Designing a minibinder against an Enterobacter cloacae tetratricopeptide repeat protein

The target was a tetratricopeptide repeat protein from Enterobacter cloacae, or possibly one domain of it.

Target sequence: MRLLFFLFIISATSCVSQPTNIDLATETNADDLYTIANMYSSGFGAPKDIGTAFKLYEKAARLGNVDAQLAVGDFYYDGTEVQRSYSKARYWYEKSARGGNAISQSNLGYMYLNGEGVSVDNKPARFWFELAVKQGDPAAECFFGV

The binder had 75 residues and began as: QEDLSDGQFFHRRRYRQDEEVFEEFERLFEELENSTDPEERAEVIEEIAELIEEYPSYFKRNDHLVKAFLAAAAQ

Modelled complex:
């Protein structure tokens, strides 16, 4: 049983040895940029470099990758590699939330509820939290009542 | 010992799970890279495969880890 599972994994992905010589300045695949950013953020597959990771996340986010948009929002929310800015965090969370990212929907709802980078406004807060709850986001369910 | 505000705690929840999954993957991957015994290697490969199955969303978002695992397991 376990050996057959092992053989499935090996046979499914044996062709993944492409080197990391992609020209990052000209790369336009948002998902590839997001993957490479993760490598620099973790230090796995590339030297750990959070500054480079942020630049790649930002490019992937501008190209529409919703997970990268969440990540850029988090960089601005925490002030990691950039000066903290709740208004910029909210901007990127909104883009990600409109793209269907449940975590970003919860984060955005929280920001409206508590006036982070925006005046307190329970109407958009409820709207975004309800979307996240529909997707089963644990934080939204715990915080906003499921 | 982080001193997080309530807002930072709320917004970091995904990162905490992701960090835990990555730390476990990294620990197992290092064990695989250091092992020369075929039976020990098979056991570690099985543990990594189980971790990937347990957190499919995380490993979909971090496909480079799966690719590195499969390359190392093929040795």
């Amino acid at each position: 049983m376990r050996l057959l599972f092992f053989l499935f994994i090996i046979s499914a992905t044996s062709c993944v040895s492409q080197p990391t010589n992609i020209d990052l300045a000209t790369e336009t695949n948002a998902d590839d940029l997001y993957t490479i950013a993760n490598m620099y953020s973790s230090g796995f597959g590339a030297p750990k470099d959070i500054g480079t990771a942020f630049k790649l996340y930002e490019k992937a986010a501008r190209l529409g990758n919703v997970d990268a948009q969440l990540a850029v929002g988090d960089f601005y929310y925490d002030g990691t590699e950039v000066q903290r800015s709740y208004s910029k965090a909210r901007y990127w969370y909104e883009k990600s939330a409109r793209g269907g990212n449940a975590i970003s929907q919860s984060n955005l709802g929280y920001m409206y509820l508590n006036g982070e980078g925006v005046s307190v406004d329970n109407k958009p807060a409820r709207f975004w939290f309800e979307l996240a709850v529909k997707q089963g986001d644990p934080a939204a369910e715990c915080f906003f009542g499921v | 010992q982080e001193d997080l505000s309530d807002g930072q705690f709320f917004h970091r929840r995904r990162y905490r799970q992701d960090e835990e999954v990555f730390e476990e993957f990294e620990r197992l991957f290092e064990e695989l890279e250091n092992s020369t015994d075929p039976e020990e290697r098979a056991e570690v490969i099985e543990e990594i495969a189980e971790l990937i199955e347990e957190y499919p969303s995380y490993f979909k978002r971090n496909d480079h880890l799966v690719k590195a695992f499969l390359a190392a397991a093929a040795q």

The site lay mostly on target helices, taking in Asn38 to Ser42, Asp74, Tyr77, Tyr110 and the loop residue Phe44. All structures and changes in binding described here were predicted, and none was measured. Each design was made from the current lead, initially the starting binder, and compared with it.

1. The change p.His11Pro replaced a histidine in binder helix 1 that lay against target Tyr77, Tyr93 and Asn107 and hydrogen-bonded to Asn107. For p.His11Pro, predicted binding was lower. The binder could not be placed reliably. Proline lacks both the polar ring and a backbone NH, so it probably cost the hydrogen bond and strained the helix.

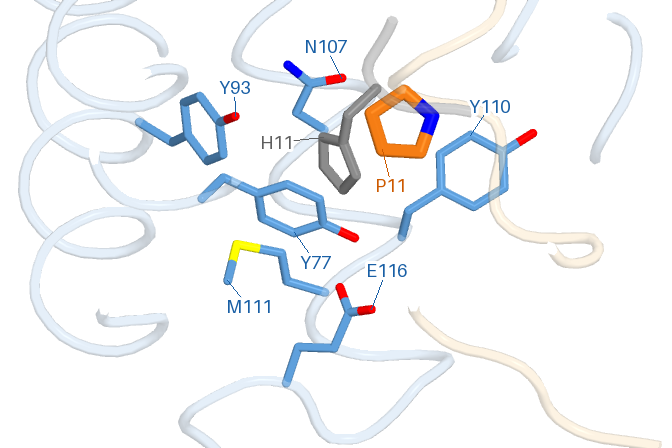
The change p.His11Pro near target Tyr77, Tyr93 and Asn107, with the old side chain gray, the new one orange and target residues blue. Dashes in these pictures mark polar contacts in a single prediction; only those that persist from model to model count as bonds in the text.

2. In helix 4, p.Leu65Val shortened a side chain that rested on target Phe44. The p.Leu65Val form was predicted to grip the target less tightly. Its position was uncertain. Valine branches next to the backbone, which may have given it the wrong shape for this contact and suited the helix less well.

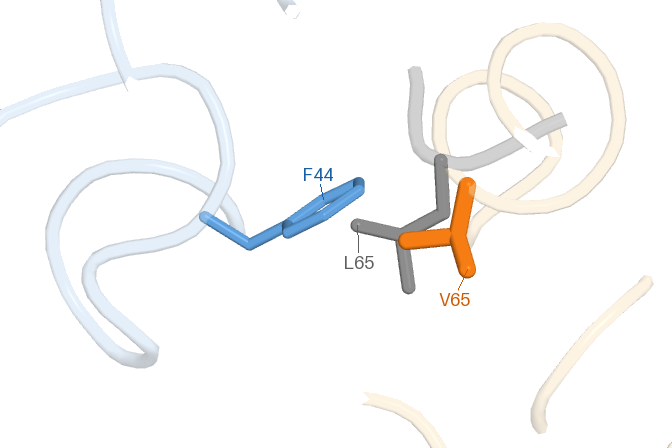
The change p.Leu65Val beside target Phe44.

3. Binder Phe25, in helix 1, also touched target Phe44, and p.Phe25Met exchanged its ring for a flexible chain. The predicted binding verdict was unfavorable. No dependable complex emerged. Methionine is hydrophobic too, so the loss suggested that the flat, rigid ring mattered.

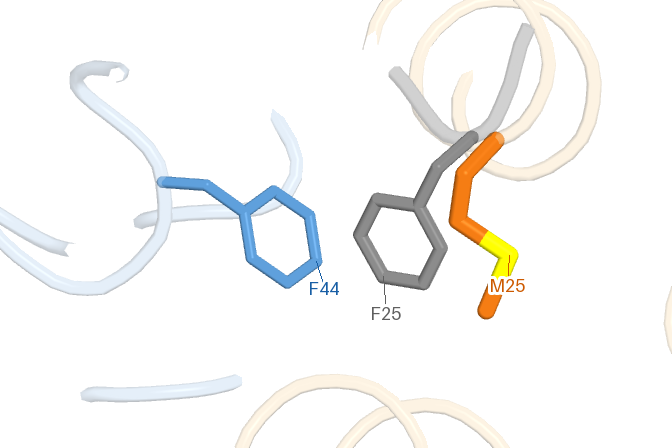
The change p.Phe25Met beside target Phe44.

4. One helical turn further on, p.Phe29Leu removed another ring in contact with target Phe44. For p.Phe29Leu, computed binding fell. The arrangement of the partners was unclear, but the smaller leucine plausibly left a gap around the target's ring.

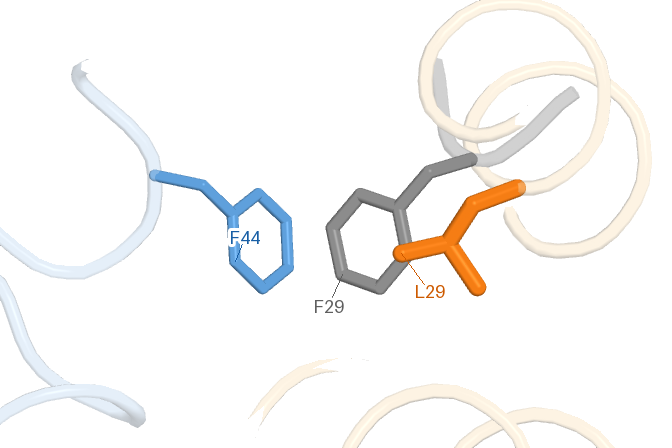
The change p.Phe29Leu beside target Phe44.

5. This design was p.Asp6Ser + p.Arg13Met + p.Leu65Ile + p.Phe69Asn. Binder Asp6 had grazed target Tyr110, Arg13 had lain against Ala139 and Leu65 against Phe44, while Phe69 had no lasting contact. This form was expected to hold the target less tightly. It had no trustworthy placement. Isoleucine branches as valine does, echoing design 2, but no single change could be blamed.

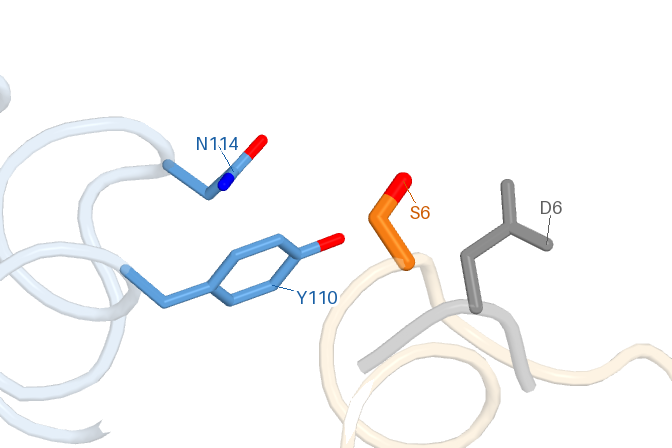
The change p.Asp6Ser near target Tyr110 and Asn114.

6. In helix 3, p.Arg61Thr altered a residue whose backbone hydrogen-bonded to target Asn38. The modelled verdict on binding was unfavorable. The complex was poorly defined. A backbone bond needs no particular side chain, so that contact did not explain the loss, although threonine may have disturbed the local helix.

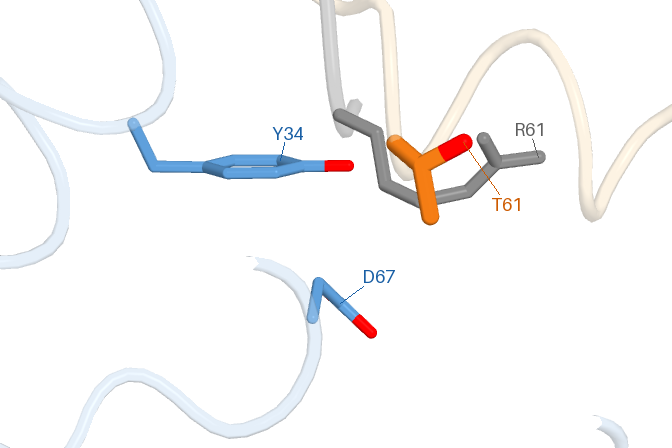
The change p.Arg61Thr near target Tyr34 and Asp67.

7. In p.Phe10Tyr + p.Tyr15Asp + p.Glu46Lys + p.Arg61Ile, binder Phe10 had nestled against target Ser106, Tyr110, Ala139 and Phe143. Binder Tyr15 had touched and hydrogen-bonded to target Asp74, Arg61 had made its backbone bond to Asn38, and Glu46 had no steady partner. For this combination, predicted binding was lower. The binder found no clear position. The new Asp15 might have repelled target Asp74, but that effect was not isolated.

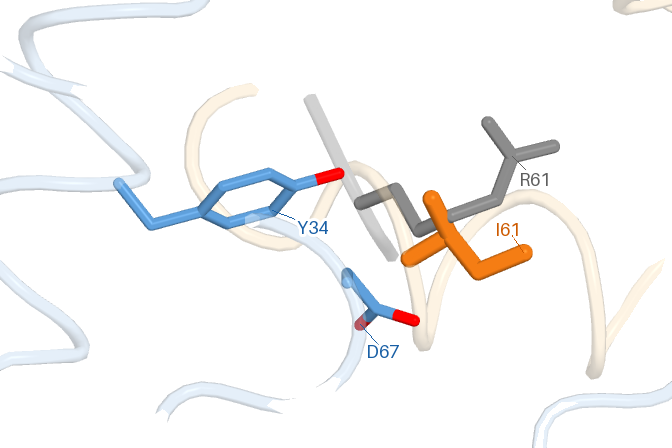
The change p.Arg61Ile near target Tyr34 and Asp67.

8. The change p.Phe22Tyr added a hydroxyl to a helix 1 ring lying against target Ser42 and Phe44. The p.Phe22Tyr form had a weaker predicted grip. Its placement was doubtful. The spot may have offered neither room nor a hydrogen-bond partner for a polar group.

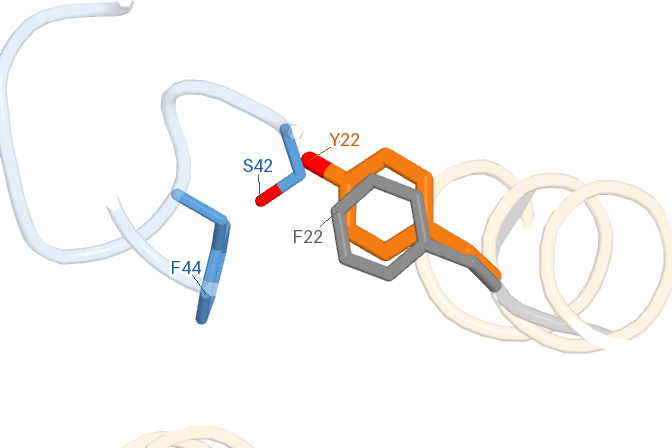
The change p.Phe22Tyr beside target Ser42 and Phe44.

9. With p.His11Tyr, a larger ring replaced the binder histidine that met target Tyr77, Tyr93 and Asn107. Looking at p.His11Tyr, the computed verdict was unfavorable. No reliable structure of the pair resulted. Taken with design 1, this suggested that histidine's compact size and hydrogen-bonding nitrogens suited this polar patch.

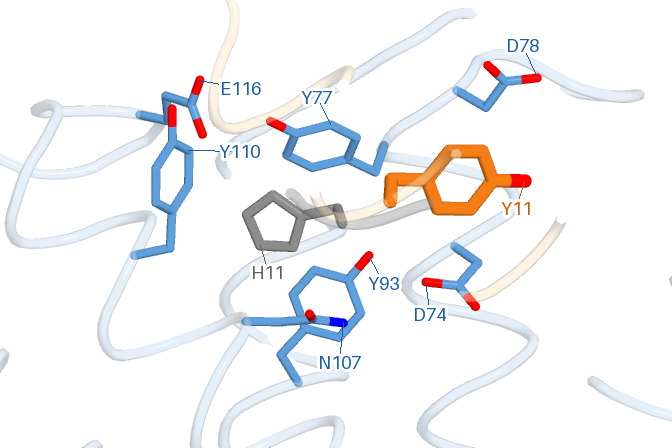
The change p.His11Tyr among target Asp74, Tyr77, Tyr93 and Asn107.

10. The design p.Phe10Tyr + p.Glu46Arg + p.Glu50Tyr + p.Asn62Asp again altered the binder ring beside target Tyr110 and Ala139. Neither glutamate, both in helix 2, had a lasting contact, and the loop residue Asn62 only brushed target Asn38. For this set, modelled binding dropped. The binding geometry was unresolved. Crowding by binder Tyr10, shared with design 7, was possible, but that change was never tried alone.

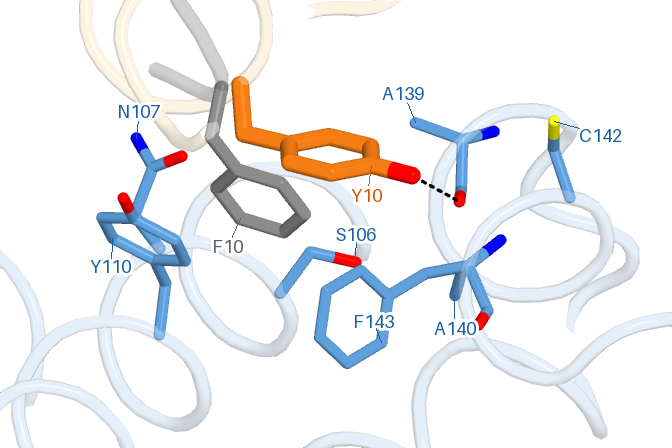
The change p.Phe10Tyr among target Ser106, Tyr110, Ala139 and Phe143.

11. On its own, p.Glu50Tyr replaced a helix 2 residue that made no regular contact with the target. This form was predicted to grip about as tightly, and the current lead was kept. The binder shifted, but its Tyr50 found no steady partner either. The loss in design 10 therefore probably involved the other changes.

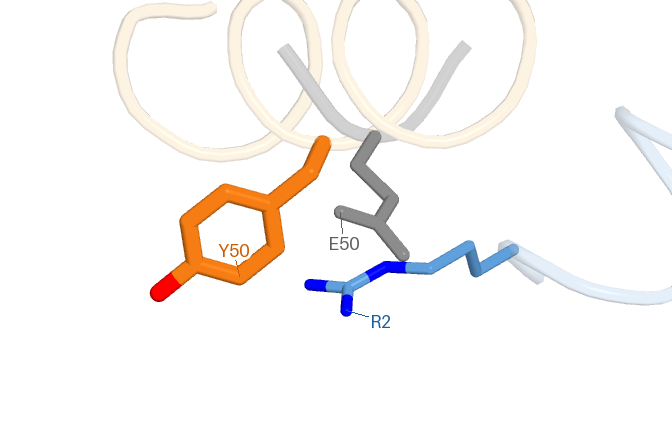
The change p.Glu50Tyr near target Arg2.

12. The change p.Phe25Ile put a branched aliphatic side chain where the binder's ring had met target Phe44. The predicted verdict on binding was unfavorable. The binder could not be located with confidence. As with methionine, hydrophobicity alone apparently did not replace an aromatic face.

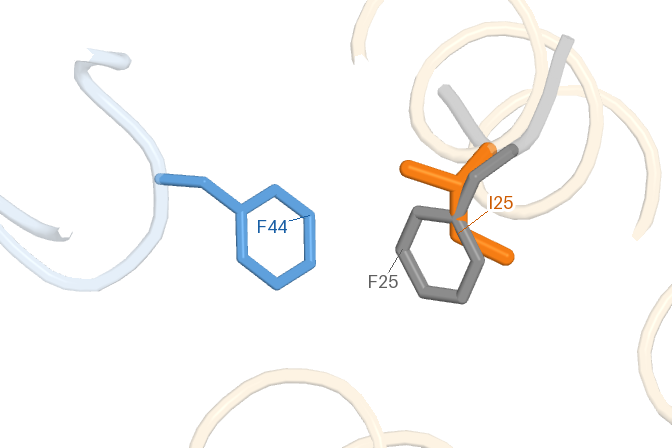
The change p.Phe25Ile beside target Phe44, with the variant laid onto the earlier design's pose.

13. In helix 4, p.His64Tyr enlarged a residue that touched target Asn38, Met39 and Phe44. For p.His64Tyr, predicted binding was higher, and this design became the current lead. Binder Tyr64 kept those contacts, reached target Thr35 and hydrogen-bonded to Ser42. The larger ring probably covered this partly hydrophobic, partly polar surface better, while still offering a hydrogen-bonding group.

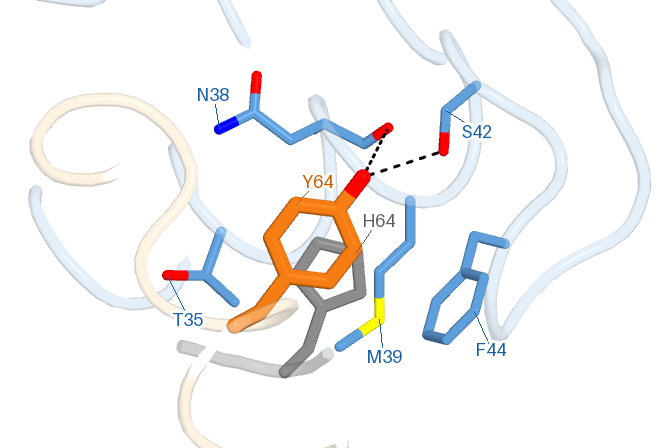
The change p.His64Tyr among target Thr35, Asn38, Met39, Ser42 and Phe44.

14. With binder Tyr64 in place, p.Phe25Leu removed the ring at position 25 that leaned on target Phe44. The p.Phe25Leu form was predicted to grip far less tightly. It yielded no credible placement. Leucine is comfortable in helices, so the missing ring was a likelier cause than a weakened helix.

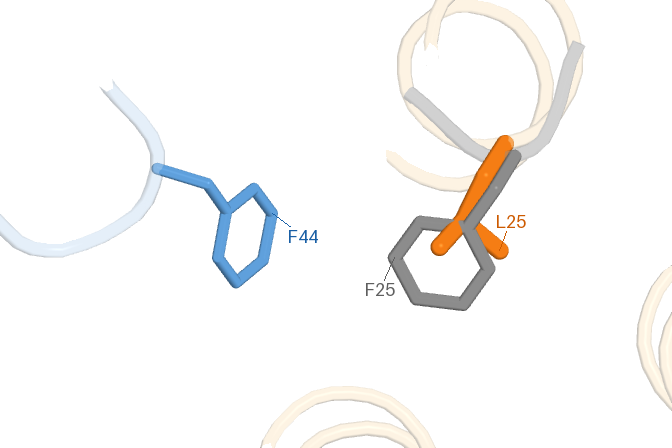
The change p.Phe25Leu beside target Phe44, with the variant overlaid on the earlier design's pose.

15. In helix 1, p.Phe10Ile trimmed the side chain that sat against target Ser106, Tyr110, Ala139 and Phe143. The computed binding verdict was favorable, making this the current lead. The binder moved, and Ile10 retained only target Ala139. Binder Gln8 gained a hydrogen bond to target Tyr86, and His11 gained one to Asp74 while leaving Tyr93. Backbone bonds from binder Asp6 to target Tyr110 and from Gly7 to Tyr77 were lost. The smaller side chain perhaps let the helix settle more favorably, although these traded contacts did not fully explain the gain.

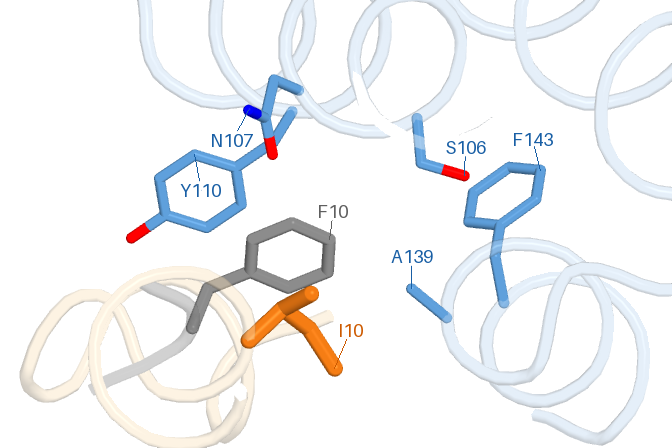
The change p.Phe10Ile among target Ser106, Tyr110, Ala139 and Phe143.

16. In p.Phe22His + p.Phe29Tyr + p.Glu33Arg + p.Tyr64Met, binder Phe22, Phe29 and Tyr64 had all touched target Phe44. Phe22 had also met target Ser42, Tyr64 had touched Thr35 and Met39 and hydrogen-bonded to Ser42 and the Asn38 backbone, and Glu33 had lain against Arg2. For this combination, predicted binding was much lower. No convincing complex was obtained. Disruption around target Phe44 and repulsion between binder Arg33 and target Arg2 were both plausible, but could not be separated.

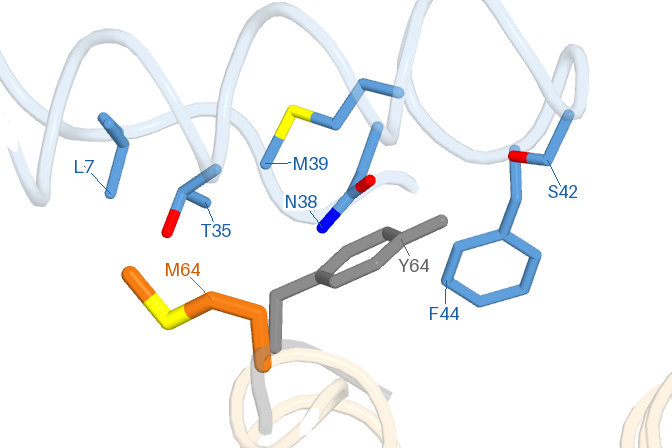
The change p.Tyr64Met near target Asn38, Met39, Ser42 and Phe44, with the variant laid onto the earlier design's pose.

17. The design p.Gly7Thr + p.Tyr15Ile + p.Glu47Gln + p.Lys60Arg replaced the binder tyrosine that touched and hydrogen-bonded to target Asp74. Gly7, Glu47 and Lys60 had no stable contacts in the current lead. This form was predicted to grip far more tightly and became the current lead. Binder Thr7 lay against target Tyr77, Tyr110 and Glu116 and hydrogen-bonded to Asn114, Glu116 and the Tyr110 backbone. Binder Arg60, in helix 3, formed a salt bridge with target Asp67, and His11 now touched Asp78. Ile15 only skimmed target Asp74, and Gln47 still had no steady contact. Threonine's hydroxyl and methyl appeared to suit a niche that glycine left empty, and arginine's longer reach may have allowed the charge pair, but no change was tested separately.

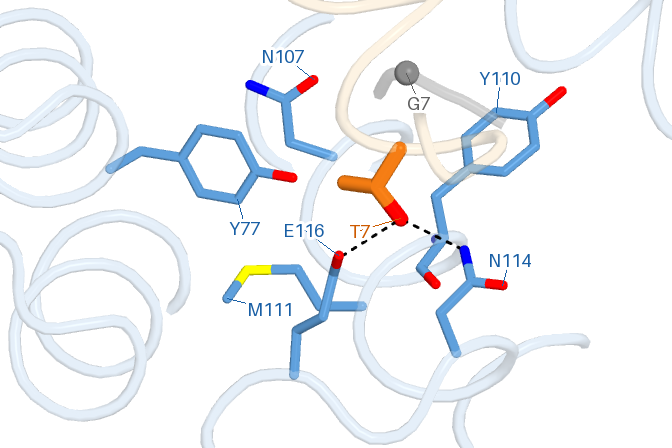
The change p.Gly7Thr among target Tyr77, Tyr110, Asn114 and Glu116, with the old binder laid onto the new pose.

18. In p.Arg14Phe + p.Phe25Gln + p.Phe29Met + p.Arg60Asn, binder Arg14 had formed a salt bridge with target Asp74 and touched Ile103. Arg60 had paired with target Asp67, and both phenylalanines had rested on Phe44. The predicted verdict was strongly unfavorable. The binder had no well-defined position. Charge pairing and aromatic packing were removed together, so their shares in the loss remained unknown.

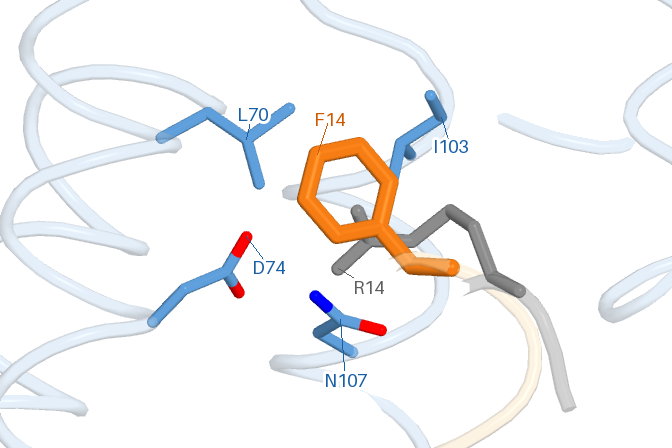
The change p.Arg14Phe near target Leu70, Asp74 and Ile103, with the variant overlaid on the earlier design's pose.

Design 17 was the best overall, with a confidently modelled interface and predicted binding far above that of the start. It carried p.Gly7Thr + p.Phe10Ile + p.Tyr15Ile + p.Glu47Gln + p.Lys60Arg + p.His64Tyr.

Final sequence: QEDLSDTQFIHRRRIRQDEEVFEEFERLFEELENSTDPEERAEVIEQIAELIEEYPSYFRRNDYLVKAFLAAAAQ

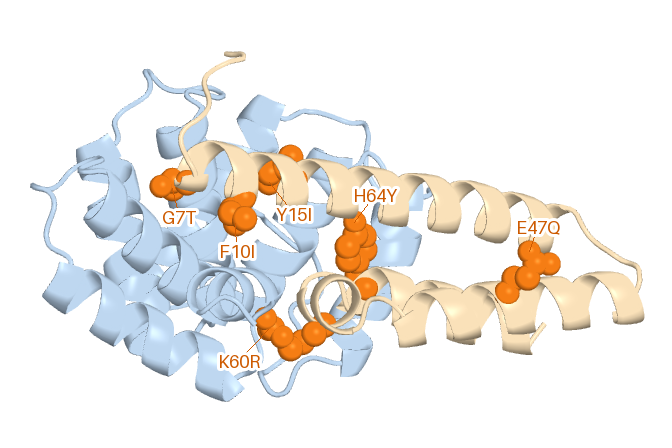
The whole final complex, with the target pale blue, the binder pale orange and side chains that differ from the start as orange spheres.

The predictions favored enclosing target Phe44 with binder Phe22, Phe25, Phe29, Leu65 and Ala68, together with a tyrosine at 64 that also hydrogen-bonded to target Ser42. Near the start of helix 1, they favored isoleucine over phenylalanine at 10 and a histidine at 11, which ended up against target Asp74, Tyr77 and Asp78. The best design also set a small polar threonine at 7 beside target Tyr110, Asn114 and Glu116, and arginines at 14 and 60 opposite target Asp74 and Asp67, although none of these was assessed alone.

The predictions disfavored aliphatic replacements for binder Phe25 or Phe29, an added hydroxyl at 22, proline or tyrosine at 11, valine at 65 and threonine at 61. Overall, they favored aromatic packing around the target's exposed phenylalanine, with hydrogen-bonding and positively charged side chains facing its polar and acidic surface.